# Fitting a minibinder to an integrase surface

The binder covered a helical face of an integrase from Gammaproteobacteria, rich in aromatic and aliphatic side chains, and an adjoining loop bearing both acidic and basic residues. All structures and binding effects described here were computed, not measured.

Target sequence: MEQWVRERVDTYLRHGGKTSRRAMVKRLIAILLDIRQYEPGVRQPPQIGRAHIHRYWARQSQLADRTRQDHWYALCLLWALLERPGEPPKPPLV

Starting binder, 78 residues: NNDTSPLPPKGIREFAVIGAVKAMRAAAKDPKLSRDQQRAKIERIFKAHRADFKSRGMKDETKMLEKGFKKVMKEFGL

Modelled complex:
């Protein structure tokens, strides 16, 4: 998980506010480790699908709306790293 | 389609363009594909990302993507 992300984020980390971008990368790694912990079929990020993200949101129902939005931004970074068009599933309304 | 939900930060949007162009370049270099298959795959990648960016009102990113597509096609003689 972590190595896969680090190998692919150099360009992202070079531009803009480095502190906020480093925080975004750390947040994504934490999300990926959670998904791997709860999803036996997920070993590396390319194996993550929309169903895994829907179940992730179900596990995170206790998070505040702002926190879930920050997590969704991190998942948007994941989609970009995976070179997928579109966007990840959004968190459900509380 | 006209969802008022916030867009991701500009840095993530820009990085999505970089990723899409990278995928198009990879298709142009794929030795398993004929030139016609390489062009078809590049166009499929381009159209999918373009449709996505347009649907979210990402006009600057759409222009960047179009520029990247033209550059890839010219670079690889497609």
């Amino acid at each position: 998980m972590e190595q896969w992300v680090r190998e692919r984020v150099d360009t992202y980390l070079r531009h803009g506010g480095k502190t906020s971008r480093r925080a975004m990368v750390k947040r994504l790694i934490a999300i990926l480790l959670d998904i791997r912990q709860y999803e036996p079929g997920v070993r590396q990020p390319p194996q993550i699908g929309r169903a895994h993200i829907h179940r992730y949101w179900a596990r995170q129902s206790q998070l505040a709306d702002r926190t879930r939005q920050d997590h969704w931004y991190a998942l948007c970074l994941l989609w970009a790293l995976l070179e997928r068009p579109g966007e990840p599933p959004k968190p459900p309304l509380v | 389609n006209n969802d008022t939900s916030p867009l991701p930060p500009k840095g993530i949007r820009e990085f999505a363009v970089i990723g899409a162009v990278k995928a198009m370049r990879a298709a142009a270099k794929d030795p398993k594909l004929s030139r016609d298959q390489q062009r078809a795959k590049i166009e499929r990648i381009f159209k999918a990302h373009r449709a996505d960016f347009k649907s979210r009102g990402m006009k600057d990113e759409t222009k960047m993507l179009e520029k990247g597509f033209k550059k890839v096609m010219k670079e690889f003689g497609l």

The binder's N-terminal loop and first helix lay across the helical face, while its second helix met the target loop from P85 to E87. Each design was compared with the baseline, the best design up to that point. All changes were made in the binder.

## The N-terminal loop and first helix

L7M, F15H, G19Y and A23G together were expected to weaken binding greatly, and the complex could not be modelled reliably. In the baseline, binder F15 rested against target Y12, L77 and L81, and A23 against E83; L7 and G19 made only glancing contacts. A polar histidine may have suited that greasy patch poorly, but the four changes could not be separated.

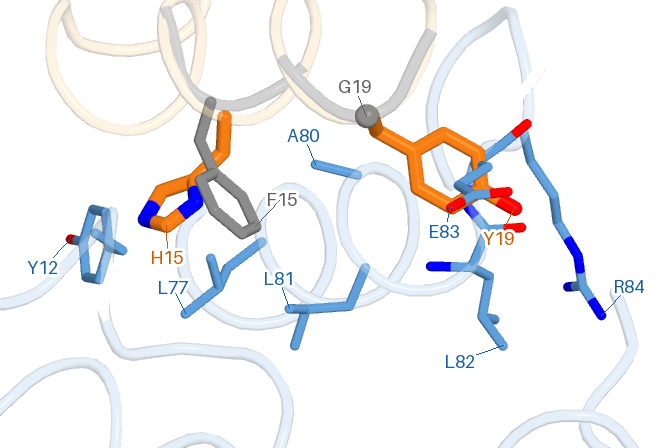
F15H and G19Y overlaid on the baseline pose near target Y12, L77, A80 and L81, with old side chains gray, new ones orange and target residues blue. Only one of the repeated predictions is pictured each time, with dashes for its possible hydrogen bonds; a bond that most other predictions lack is treated as absent in the text.

S5E, P6G, P9A and A16H, within the binding region, strongly disfavored predicted binding and left the binder's placement uncertain. Binder S5 had hydrogen-bonded to target K90 and P9 had leaned on Y73, while P6 and A16 sat at the margins of contact. Prolines restrict the backbone, so removing two may have loosened the loop.

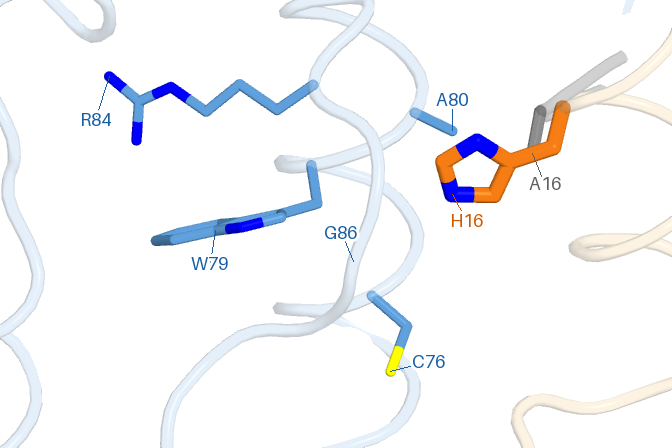
A16H near target C76, W79 and A80.

## The second helix at target P85

The model said H49D weakened the interface severely, with no dependable bound structure. Binder H49 had lain against target P85. Aspartate offered no ring to cover the proline and brought negative charge toward a loop already carrying E83 and E87, either of which might have hurt.

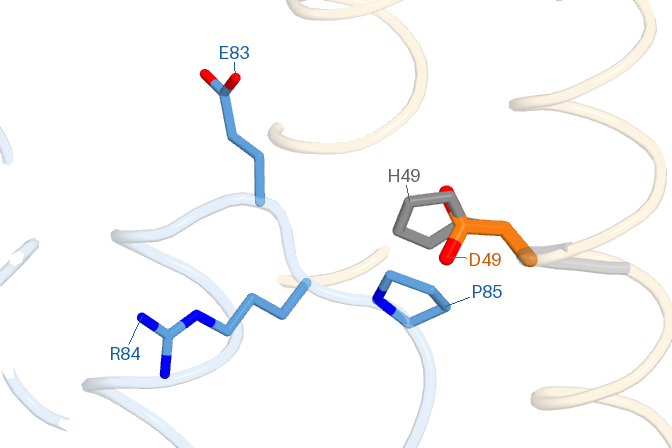
H49D overlaid on the baseline pose beside target E83, R84 and P85.

With H49M, binding was likely to be far poorer, and again no trustworthy arrangement emerged. Methionine is uncharged, so repulsion could not explain both replacements. Their shared loss of the flat, polar histidine ring beside target P85 seemed a better explanation.

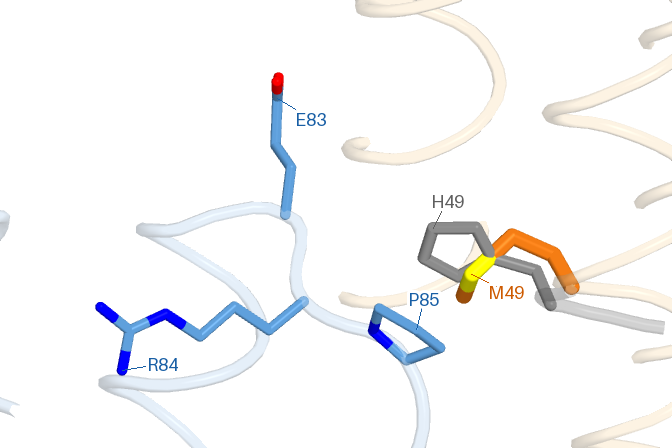
H49M beside target E83, R84 and P85.

## Around target Y73

There was reason to expect that P6R, L7H, P9S and F15Y made binding much weaker, and the model could not settle on a complex. The set removed the binder proline that met target Y73, altered two lightly engaged loop residues, and added a hydroxyl to the ring facing target L77 and L81. Burying an unpaired hydroxyl is costly, though its role here was not isolated.

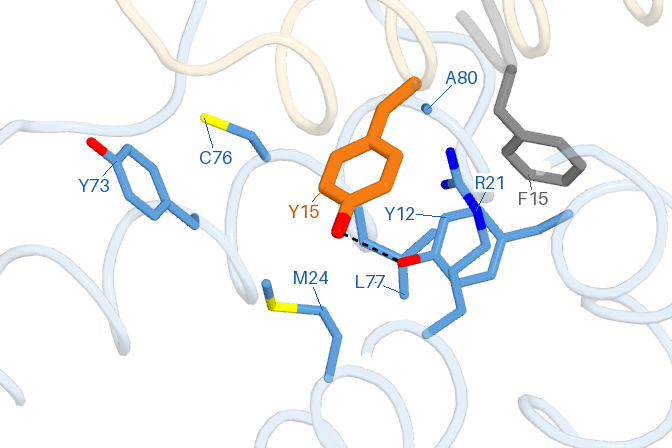
F15Y near target Y12, L77 and A80.

The predicted effect of P6Q on binding was about neutral. Binder P6 had only brushed target Q69, W72 and Y73, whereas the glutamine hydrogen-bonded to Q69 and Y73. Elsewhere, binder D52 lost its contact with P85. New hydrogen bonds need not yield a net gain, since they replace bonds to water. The starting design remained the baseline.

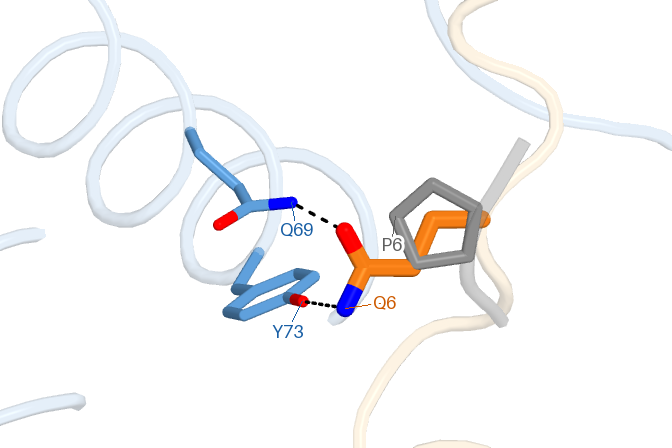
P6Q with target Q69 and Y73.

## The target loop from E83 to E87

H49Y was expected to weaken binding. The tyrosine kept the contact with target P85, reached R84 and hydrogen-bonded to the backbone of E83, but binder A23 lost its hold on E83. Unlike aspartate and methionine, it preserved a defined complex, suggesting that a ring helped here, although this larger one may have crowded the loop.

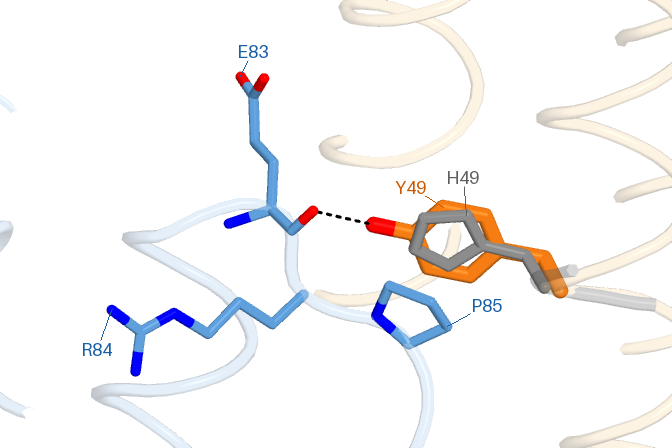
H49Y against target E83, R84 and P85.

D52F, in the binder's second helix, favored predicted binding. The aspartate had touched target P85 and G86 and hydrogen-bonded to the G86 backbone; phenylalanine gave up that bond and lay across G86 and E87. Removing an acid near E87, or covering more of the loop, may have outweighed the loss. This design became the baseline.

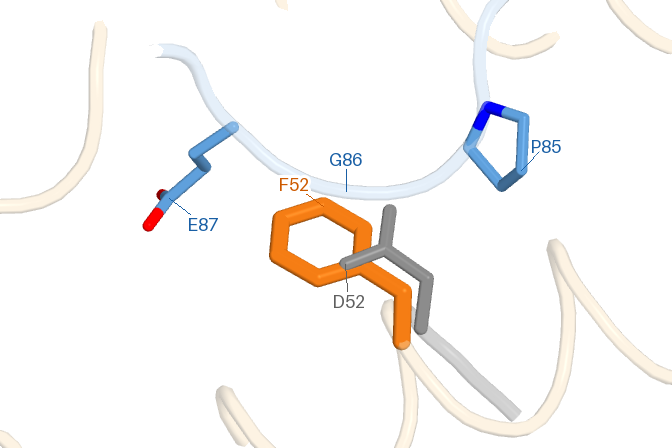
D52F beside target P85, G86 and E87.

## The helical face and its edges

The model said D3E, L7F, I12L and A48R badly weakened the interface, leaving no credible placement. Binder I12 had nestled among target Y12, M24, Y73, C76 and L77, where even leucine's different branching might have fitted poorly. However, the set also lengthened the acid paired with target K90, enlarged peripheral L7 and put a long arginine where alanine met P85.

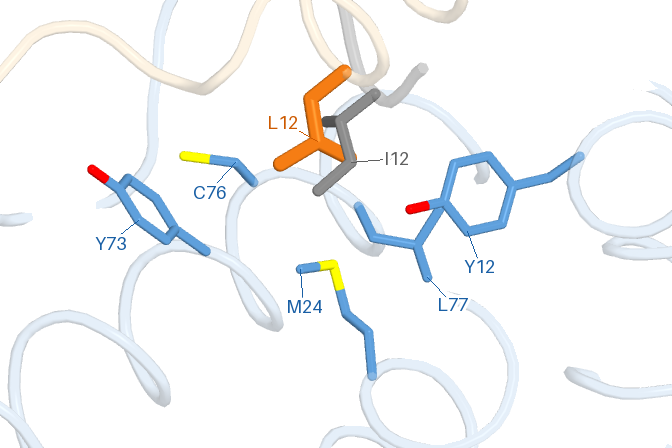
I12L among target Y12, M24, Y73, C76 and L77.

With D3R, I18N, A23M and A48L, binding was likely to be much poorer, and the bound structure was unresolved. Binder D3 had sat near target E87, a like charge, but formed a salt bridge with K90 that arginine could not make. The alanines facing E83 and P85 both grew, possibly beyond the available room, while I18 had only grazed T11.

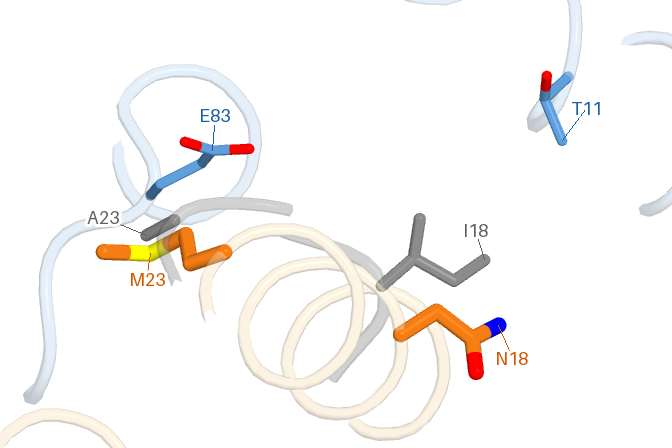
A23M and I18N with target E83 and T11.

There was reason to expect that D3E, P9L, K22R and F52Y made binding far weaker, with no reliable complex. Three changes were chemically conservative, at binder positions near target K90, E83 and the G86–E87 stretch. P9L removed the rigid ring against Y73, a plausible but unproven cause.

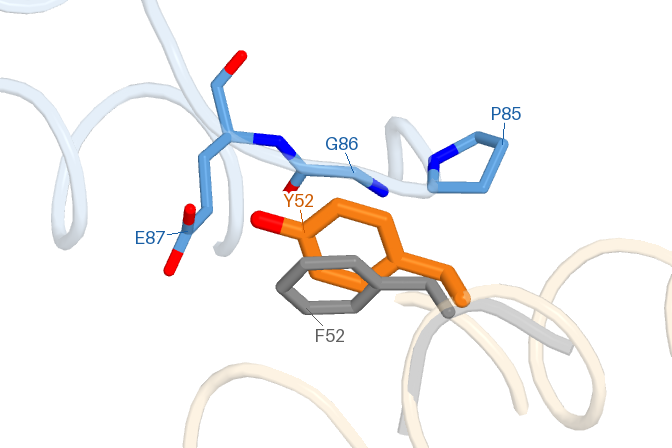
F52Y overlaid on the baseline pose near target P85, G86 and E87.

The predicted effect of G11Q, K22R and F52L was highly detrimental, and the binder's position became uncertain. Binder G11 had skimmed target Y12 and R21, perhaps leaving little space for a side chain. K22 had scarcely reached E83, and F52 had covered G86 and E87. These contacts did not single out a cause.

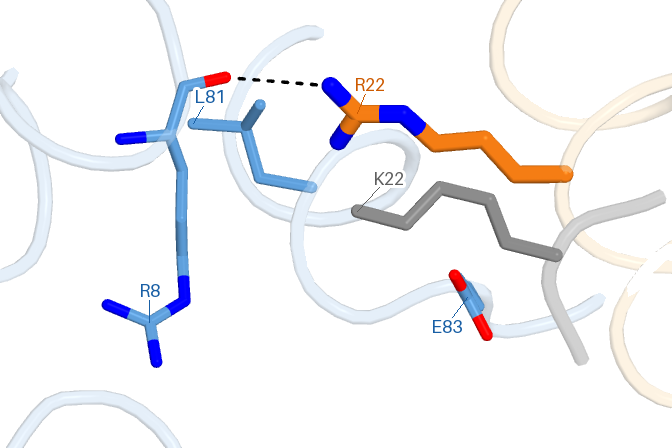
K22R near target R8, L81 and E83.

## Around target C76, A80 and E83

P8I, F15Y, G19E and A23Y were expected to weaken binding sharply, and no convincing complex formed in the model. Binder P8 had fitted against target W72 and C76. Besides replacing that ring and adding a hydroxyl to F15, the set placed an acid and a bulky aromatic near target E83, where repulsion and crowding were both possible.

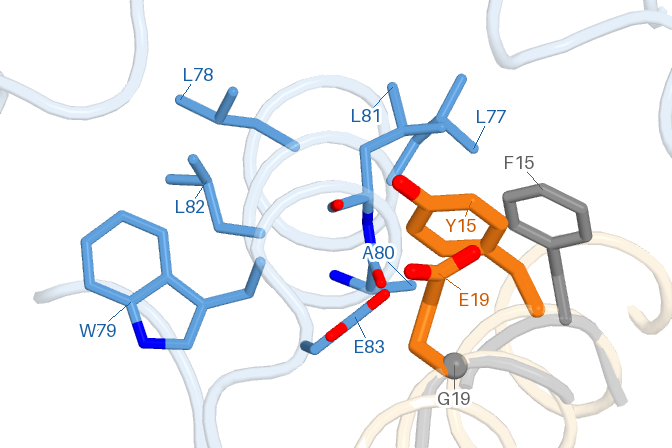
F15Y and G19E overlaid on the baseline pose near target L77, A80, L81 and E83.

P8L, A16I and K22V, within the binding region, heavily disfavored predicted binding and gave no secure placement. Binder A16 and K22 had made faint contact with target A80 and E83. As in the previous design, a branched side chain replaced P8, hinting that hydrophobicity alone might not substitute for proline's shape, though neither design tested that separately.

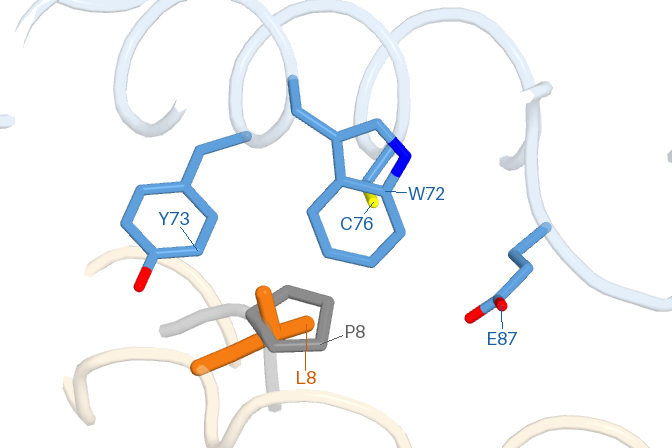
P8L near target W72, Y73 and C76.

The model said I18E, G19K, D60K and M64A greatly strengthened the interface. Binder E18 turned a glancing contact with target T11 into a close, hydrogen-bonded one. K19 settled against A80, which glycine had hardly reached, and F15 gained contact with A80 too. Positions 60 and 64, in the third helix, had no persistent target contact before or after, but indirect contributions remained possible. All four changes entered the baseline.

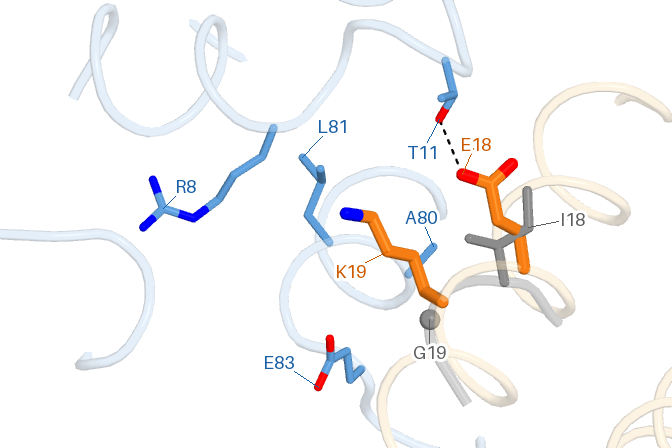
G19K and I18E near target R8, T11, A80, L81 and E83.

With K19Q, A26R and F52A, binding was likely to be better. Binder Q19 kept the contact with target A80 and added a hydrogen bond to its backbone. R26 formed a salt bridge with E83, where alanine had made no steady contact. A52 met P85 instead of G86 and E87, so an aromatic ring was apparently not essential there. Although the hydrogen bonds from binder S5 to K90 and E18 to T11 were lost, the set was carried forward.

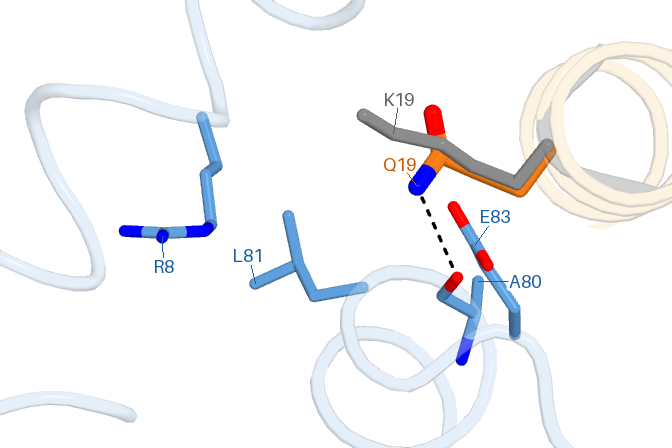
K19Q near target R8, A80, L81 and E83.

## What the target wanted

That design was the best overall, with a confidently modelled interface and far better predicted binding than the start. It carried I18E, G19Q, A26R, D52A, D60K and M64A.

Final sequence: NNDTSPLPPKGIREFAVEQAVKAMRRAAKDPKLSRDQQRAKIERIFKAHRAAFKSRGMKKETKALEKGFKKVMKEFGL

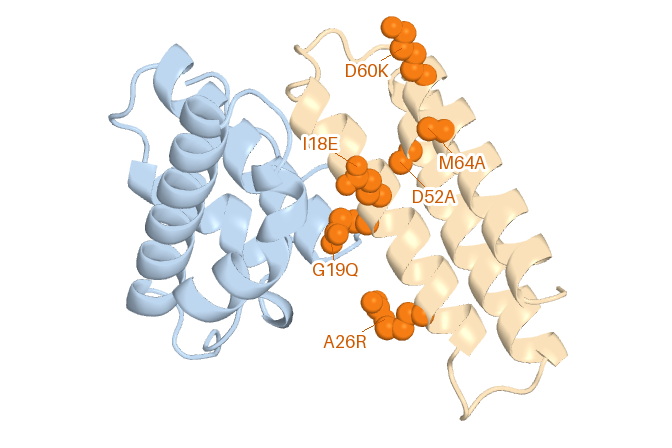
The final complex, with the target pale blue, the binder pale orange and side chains differing from the start as orange spheres.

On the helical face, the predictions favored a nonpolar core: binder P8 against target W72 and C76, P9 against Y73, I12 among Y12, M24, Y73, C76 and L77, and F15 over Y12, L77, A80 and L81. Every design that altered one of these fared much worse, though always with other changes present.

Toward the target loop, they favored polar partners and close fits. Binder Q19 reached the A80 backbone, while R26, R56 and D3 formed salt bridges with target E83, E87 and K90, respectively. Small alanines lay against E83 (position 23) and P85 (48 and 52). Binder H49 covered P85, hydrogen-bonded to the E83 backbone in the final model, and outperformed all three replacements.

The predictions argued most directly against replacing H49 or keeping aspartate at 52, and more tentatively against disturbing the core or adding bulk at 23 and 48. Extra hydrogen bonds alone did not ensure better predicted binding.